# Designing a minibinder for a Vibrio TonB domain

A surface that mixes aromatic rings with charged and polar groups poses a chemical problem. Covering the rings releases water favorably, but burying a polar group costs energy unless it finds a new partner. An 87-residue minibinder faced such a surface on the TonB C-terminal domain-containing protein of Vibrio sp. HA2012. All structures and outcomes here were computed, and none came from measurement.

Target sequence: MRPNLDTSPHNLNNRIHMKARITTPLILLCSSIAYADTTPDPVKIQRYMAVYNQIIDRKLDDVSAFKGNACELTVYLTREGHVEYVDMENQGELCRKAFNAVWSINRFPLPADWKIARELTKFRETIRP

Starting binder: MRRRRGRRRLEVTTEITVEDEDGEIYEFEFEFEFEEDDDEEDLKRAASEVIRENKDKLSDSVLWQIYVRLRKFMKKVRKELERLRRQ

Structure prediction before any mutation:
């Protein structure tokens, strides 16, 4: 009997099993009335974007070593302001730090007016130390 | 003759081995199920769900490595979905 004959690759002993089924509900907007009346409040959006920049910056470690570099990221939020997903434009060290900073934020604030809030549930940020 | 049939699904599994900042080795197995018409944003959402569900359990280094590996894996899945759609 040979216990060493098994050359199979090792599987996870403490495996994390995740089954994700993603059905895209492509709910593109069906309200024709909103077309004529939807003007986002750009001043309020800019204020929220400044807050987002500030809270992300507070979560970054010292990034002065990356002066002259940039990391662009896109953040998607739930209706409650929790991070749903993040897309980094590159995999450099500055982007690694930004990724971890964003995922460490419990909630991004959103305005109560959903017509404005929905413009903030997907935002792009550039980190330029 | 109709070429359209019931929607097909792609079931895929990936295994990811990572080393944290203390030298500890973690092995993960992730299973995904996609429909043939899922797009790139659906794939990104699935990968990010892994991060969201584990951000309080795993270190930053491990989460980043999972993200990097799943992003590469999802590019392969997209190619497989495109191949399925051509059949």
């Amino acid at each position: 009997m040979r216990p060493n004959l098994d050359t199979s690759p090792h599987n996870l002993n403490n495996r994390i099993h995740m089954k994700a089924r993603i059905t895209t509900p492509l709910i593109l907007l069906c309200s024709s009335i909103a077309y004529a009346d939807t003007t986002p409040d750009p001043v309020k959006i800019q204020r929220y974007m400044a807050v987002y920049n500030q809270i992300i910056d507070r979560k970054l470690d010292d990034v002065s070593a990356f002066k002259g570099n940039a990391c662009e990221l896109t953040v998607y939020l739930t209706r409650e302001g929790h991070v749903e997903y993040v897309d980094m434009e590159n995999q450099g060290e500055l982007c690694r730090k930004a990724f971890n900073a964003v995922w460490s934020i419990n909630r991004f604030p959103l305005p109560a007016d959903w017509k404005i809030a929905r413009e903030l549930t997907k935002f792009r940020e550039t980190i330029r130390p | 003759m109709r070429r359209r049939r019931g929607r097909r699904r792609l079931e895929v599994t990936t295994e990811i081995t990572v080393e944290d900042e203390d030298g500890e080795i973690y092995e993960f197995e992730f299973e995904f199920e996609f429909e043939e018409d899922d797009d790139e944003e659906d794939l990104k959402r699935a990968a990010s769900e892994v991060i969201r569900e584990n951000k309080d359990k795993l270190s930053d280094s491990v989460l980043w490595q999972i993200y990097v590996r799943l992003r590469k894996f999802m590019k392969k899945v997209r190619k497989e979905l495109e191949r399925l759609r051509r059949q």

The starting binder laid its second strand along the target's N-terminal region, while two helices covered the surface around target Tyr85, Phe99 and Trp103. Each variant carried substitutions in the binder and was compared with the reference, the best design up to that point.

## Glu29→Val/Val68→Gln

The Glu29→Val/Val68→Gln variant's engagement with the target likely faded. Glu29, on the second strand, had formed a salt bridge with target Arg15, which valine could not replace. The binder moved, and the strand lost its backbone hydrogen bonding to target Met18. On the second helix, Gln68 added a hydrogen bond to target Gln91, apparently too little to compensate.

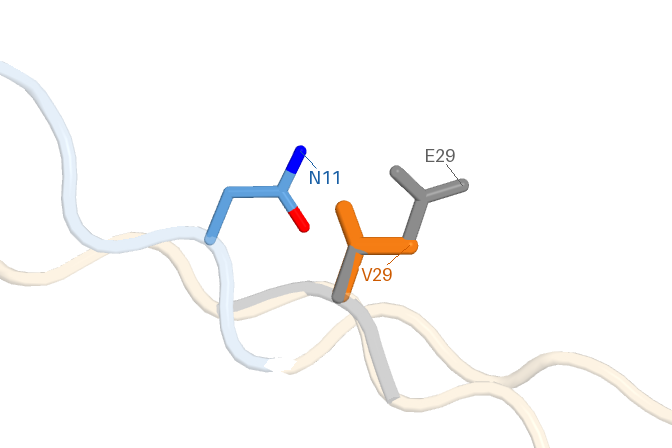
Glu29→Val near target Asn11, with the old binder overlaid on the new pose: old side chain gray, new one orange, target blue. These views use one predicted model apiece and draw its polar contacts as dashes; the text counts only contacts that most of the models share.

## Ser48→Trp/Asp60→Asn

With Ser48→Trp/Asp60→Asn, the predicted hold on the target became much looser. Ser48 on the first helix had rested against target Tyr85, and Asp60 on the second against target Asn100. The variant yielded no reliable binding pose. Tryptophan may have overfilled a space suited to serine, although the lost charge at position 60 could also have mattered.

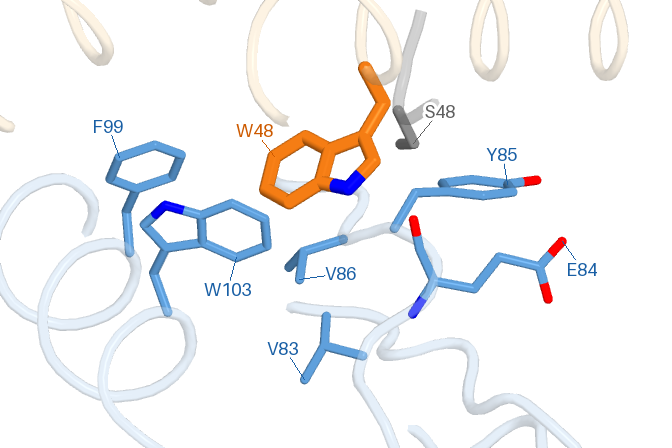
Ser48→Trp among target Val83, Glu84, Tyr85, Val86, Phe99 and Trp103.

## Glu35→Gln/Val68→Tyr

Swapped into the reference, Glu35→Gln/Val68→Tyr severely impaired predicted binding. The variant could not be placed on the target with confidence. Glutamine removed the charge behind the strand's salt bridge to target Arg21, while tyrosine put a large ring where valine had met target Gln91. Either could have been responsible.

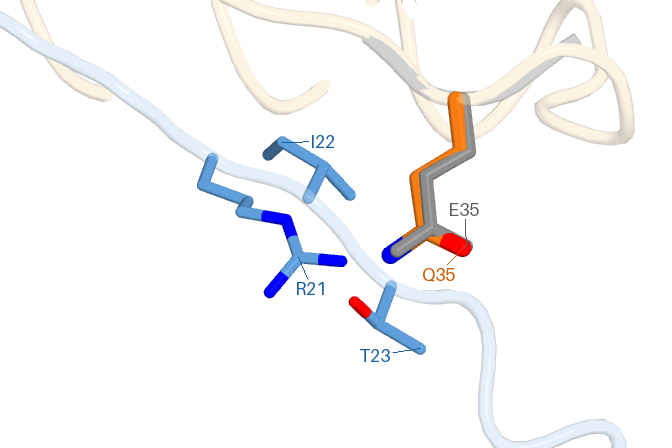
Glu35→Gln near target Arg21, Ile22 and Thr23, with the variant overlaid on the earlier pose.

## Ile25→Glu/Arg78→Ala

Applied to the reference, Ile25→Glu/Arg78→Ala strongly favored predicted binding, and this variant became the new reference. Neither position 25, on the second strand, nor 78, on the second helix, touched the target consistently before or after. The binder repositioned, separating Phe28 and Phe30 from target Ile16 and Met18 and taking Arg9 away from the like charge of target Arg21. Relief of that repulsion may have helped, but the contacts did not explain so large a gain.

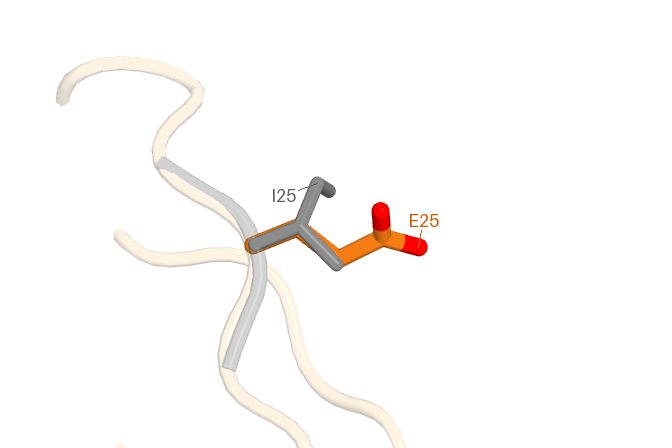
Ile25→Glu, with the old binder overlaid on the new pose and no target residue near enough to draw.

## Phe32→Glu/Phe34→Arg

According to the model, Phe32→Glu/Phe34→Arg left binding essentially unaffected, so the reference stayed. These strand phenylalanines had lain against target Ile16 and Met18. Glu32 kept the first contact, Arg34 only grazed the methionine, and Glu33 gained a hydrogen bond to target His17. Tolerance of two charges in place of rings suggested that this hydrophobic contact contributed little, or was easily compensated.

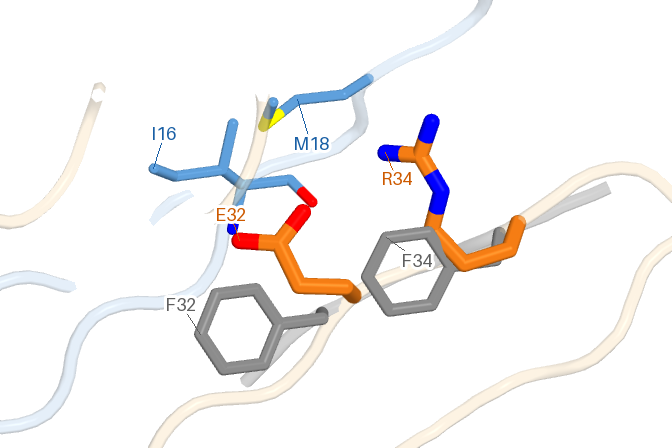
Phe32→Glu and Phe34→Arg beside target Ile16 and Met18.

## Tyr26→His/Asp38→Ala

The Tyr26→His/Asp38→Ala variant's engagement likely remained steady, and it was not kept. Tyr26 had lacked a lasting partner, whereas His26 hydrogen-bonded to target Asn14; loop position 38 stayed out of contact. Binder Glu29 regained its salt bridge to target Arg15, but Arg9 again approached target Arg21. Attraction and repulsion may have cancelled.

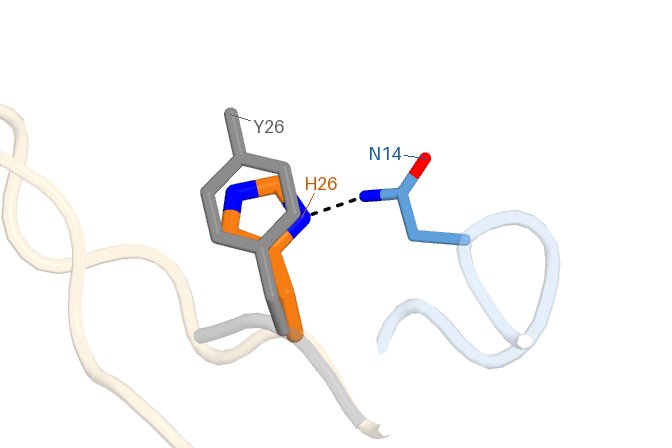
Tyr26→His beside target Asn14, with the old binder overlaid on the new pose.

## Arg45→Ile/Ile51→Tyr

Arg45→Ile/Ile51→Tyr, both on the first helix, made the predicted hold far looser. Arg45 had paired with target Glu84 and leaned against target Tyr85; the short, uncharged isoleucine scarcely reached either. Tyr51 still met target Phe99 and Trp103, as Ile51 had. Binder Glu41 also lost its hydrogen bond to target Tyr76. The missing salt bridge was a plausible cause, though the bulkier Tyr51 might have displaced the helix.

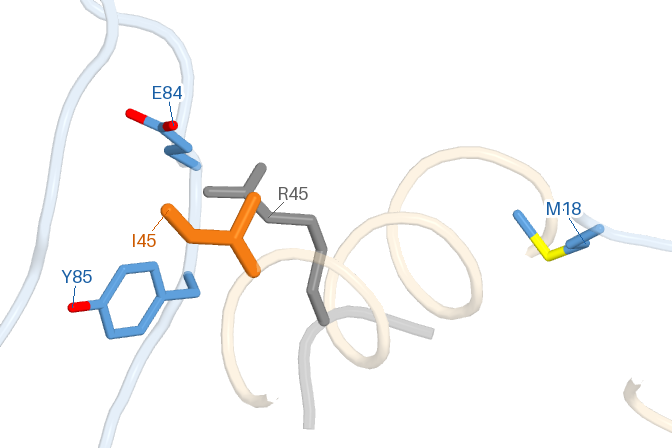
Arg45→Ile near target Met18, Glu84 and Tyr85.

## Arg45→Lys/Tyr67→Met

Introducing Arg45→Lys/Tyr67→Met sharply impaired modelled binding. Lys45 preserved the salt bridge to target Glu84. On the second helix, Tyr67 had touched target Met88 and Phe99 while hydrogen-bonding to the Met88 backbone. Methionine, lacking a hydroxyl, retained only the Phe99 contact. This pointed toward the tyrosine as the greater loss, without establishing that lysine could replace arginine.

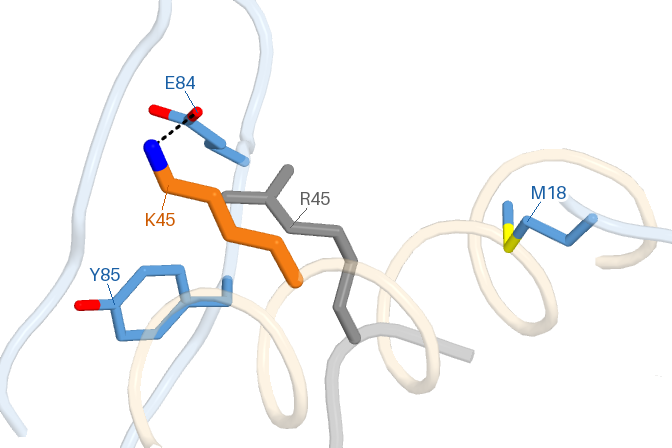
Arg45→Lys near target Met18, Glu84 and Tyr85.

## Glu24→Lys/Asp39→Thr

Applied to the reference, Glu24→Lys/Asp39→Thr favored predicted binding and was carried forward in a new reference. Neither strand position 24 nor loop position 39 had a stable target partner in either design. The binder became more positive and settled somewhat differently, but no direct contact accounted for the improvement.

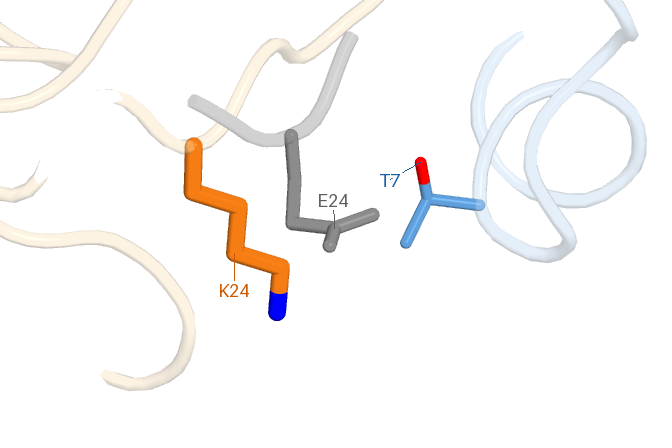
Glu24→Lys near target Thr7.

## Arg7→Gly/Tyr26→His

In the model, Arg7→Gly/Tyr26→His decreased binding. Loop position 7 remained out of contact, and this time His26 merely brushed target Asn14. Binder Trp64 gained contact with target Met88, while Glu41 lost its hydrogen bond to target Tyr76. Since the histidine had been tolerated in another setting, glycine's flexibility or the lost charge may have contributed.

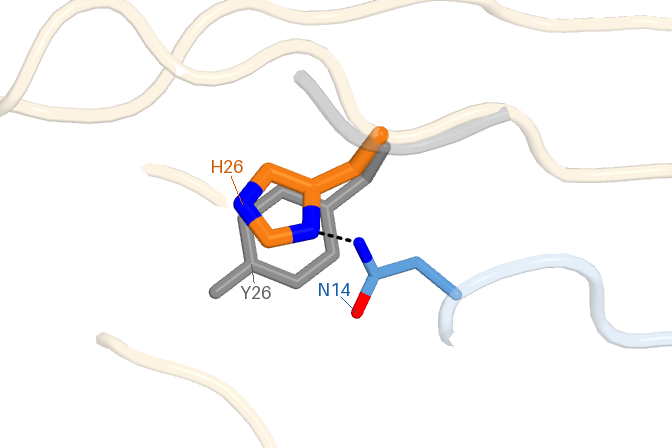
Tyr26→His near target Asn14, with the old binder overlaid on the new pose.

## Glu27→Asp/Leu63→Phe

The Glu27→Asp/Leu63→Phe variant's engagement likely weakened. Glu27 had just reached target Pro3, whereas Asp27 made backbone hydrogen bonding with target Arg15. On the second helix, Leu63 had skimmed target Phe99, and Phe63 lay against both Phe99 and Trp103. These gains came with a different binding arrangement, so the larger ring may not have fitted the original one.

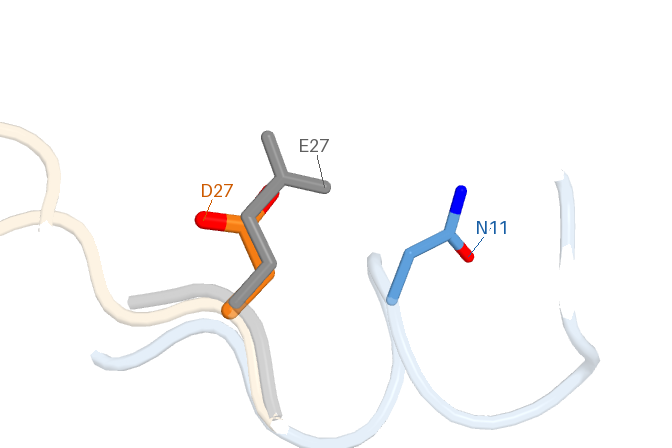
Glu27→Asp near target Asn11, with the old binder overlaid on the new pose.

## Phe30→His/Trp64→Leu

With Phe30→His/Trp64→Leu, the predicted hold was much looser, and no dependable pose emerged. Phe30 had no regular target contact in the reference. Trp64, by contrast, had spread its indole across target Gln91, Cys95, Arg96 and Phe99. Leucine is hydrophobic but cannot cover the same area, making it the likelier cause.

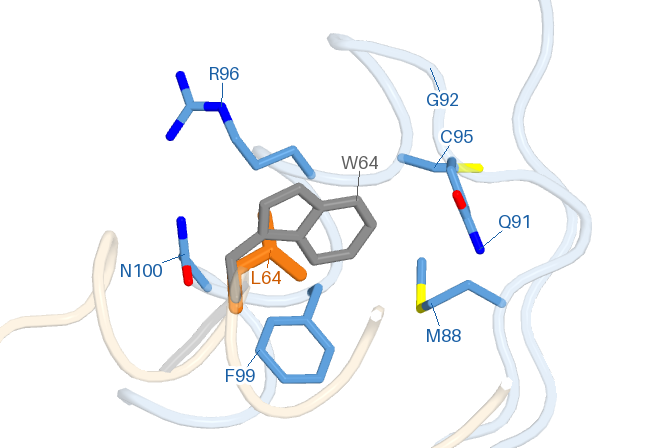
Trp64→Leu amid target Met88, Gln91, Gly92, Cys95, Arg96, Phe99 and Asn100, with the variant overlaid on the earlier pose.

## Glu33→Arg/Ala46→Leu

Swapped into the reference, Glu33→Arg/Ala46→Leu greatly impaired predicted binding. Glu33 had lightly touched target Arg15; Arg33 had no lasting contact, nor did either residue at position 46. Yet Glu41 lost its hydrogen bond to target Tyr76, and Lys44 no longer rested against target Asp87. Charge repulsion or crowding of the first helix by leucine could have disturbed the fit indirectly.

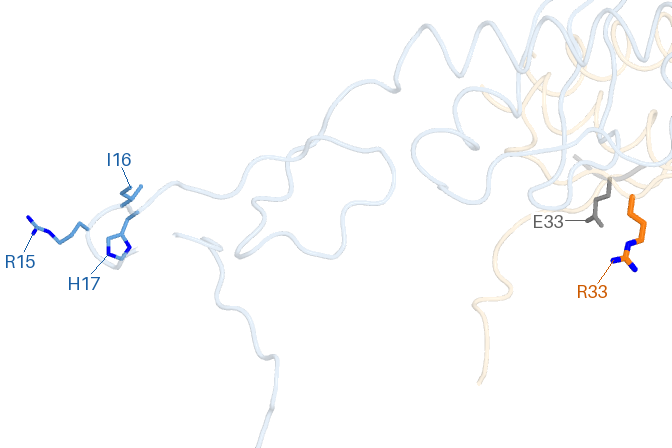
Glu33→Arg near target Arg15, Ile16 and His17.

## Glu11→Asp/Glu27→Lys

Glu11→Asp/Glu27→Lys was predicted to be binding-neutral and was not retained. Position 11, on the first strand, stayed clear of the target. Lys27 grazed target Asn14, Arg15 and Ile16 instead of Pro3. Binder Glu15 gained a salt bridge to target Arg15, while Arg9 neared the like-charged target Arg21. Again, rearranged strand contacts brought no apparent benefit.

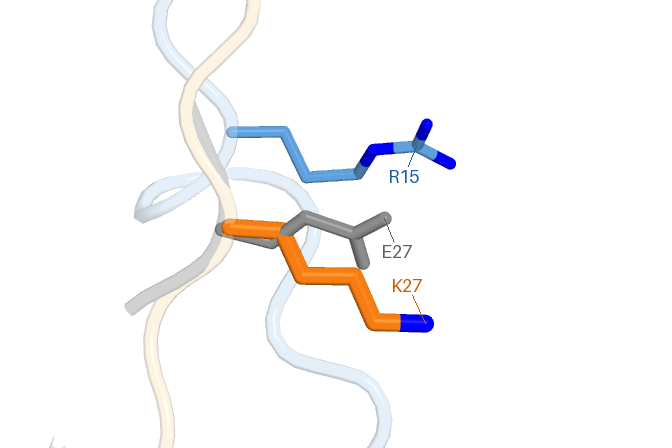
Glu27→Lys near target Arg15, with the old binder overlaid on the new pose.

## Glu11→Asn/Asp60→Asn

According to the model, Glu11→Asn/Asp60→Asn decreased binding markedly. Position 11 still had no partner, and Asn60 met target Asn100 just as aspartate had. Binder Lys44 and Arg71 even gained salt bridges to target Glu89 as the binder shifted, so the contacts left the loss unexplained. Both variants containing Asn60 fared badly, hinting that the carboxylate mattered, though neither isolated it.

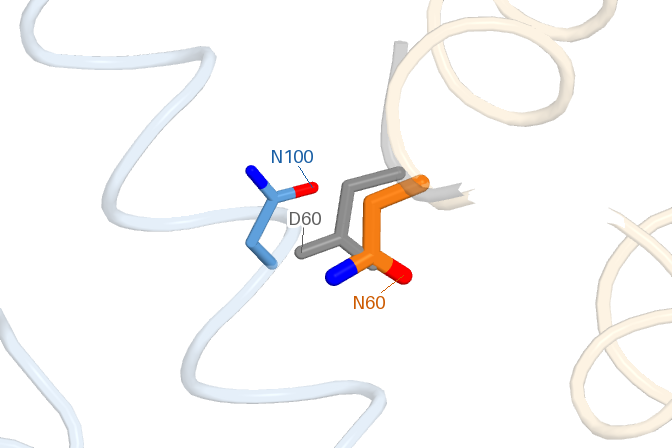
Asp60→Asn beside target Asn100, with the old binder overlaid on the new pose.

## Glu31→Leu/Glu41→Lys

The Glu31→Leu/Glu41→Lys variant's engagement likely stayed level, leaving the reference in place. Leu31 made glancing contact with target Asn13, Arg15 and Ile16, where glutamate had made nothing lasting. Lys41 gave up the hydrogen bond to target Tyr76 but lay against both Tyr76 and Tyr85. Its long methylene chain may have supplied enough contact with the rings to compensate.

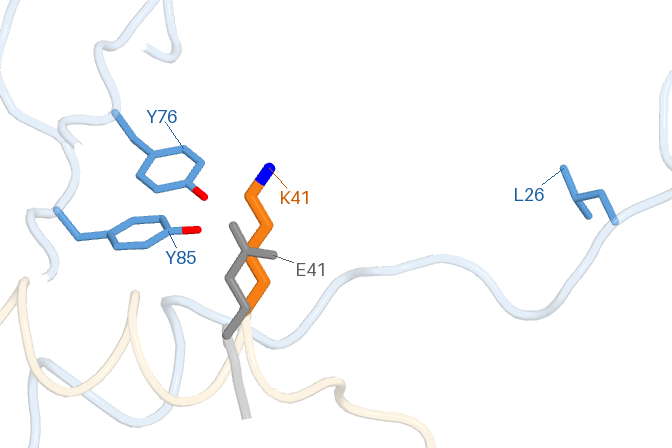
Glu41→Lys near target Leu26, Tyr76 and Tyr85.

## The final design

The best design combined Ile25→Glu/Arg78→Ala with Glu24→Lys/Asp39→Thr. It had a confidently modelled interface and far better predicted binding than the starting binder, although none of these substitutions contacted the target consistently.

Final binder: MRRRRGRRRLEVTTEITVEDEDGKEYEFEFEFEFEEDDTEEDLKRAASEVIRENKDKLSDSVLWQIYVRLRKFMKKVAKELERLRRQ

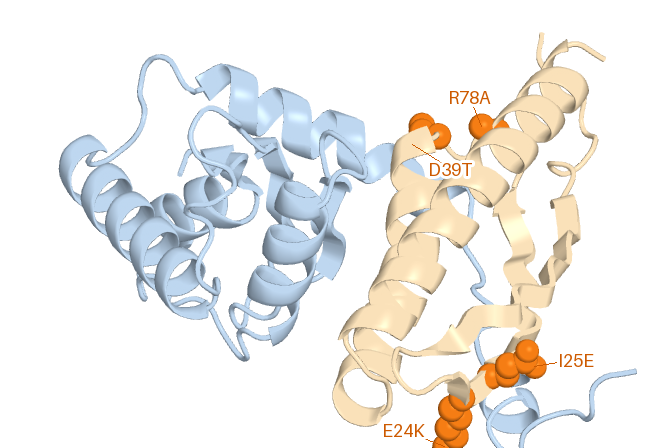
The final complex, with the target pale blue, the binder pale orange and side chains differing from the start as orange spheres.

## What this target wanted from a binder

The predictions favored an interface carried by the two helices; added strand contacts never came with an improvement. Because substitutions came in pairs, the preferences at individual positions remained inferences.

On the second helix, the favored arrangement had a broad aromatic at Trp64, over target Gln91, Cys95, Arg96 and Phe99, and a ring with a hydroxyl at Tyr67, reaching the target Met88 backbone. Compact Val68 met target Gln91, and acidic Asp60 met target Asn100.

On the first helix, positive Lys44 and Arg45 matched target Asp87 and Glu84, and small Ser48 fitted against target Tyr85. Hydrophobic Ile51 touched target Phe99 and Trp103, with the long chains of Arg52 and Lys55 also covering Trp103. Position 41 accepted glutamate or lysine beside target Tyr76.

The predictions argued against shrinking Trp64, replacing Tyr67, neutralizing Arg45 or Asp60, and adding bulk at positions 46, 48, 51, 63 or 68. They favored preserving this helical face while exploring positions outside it.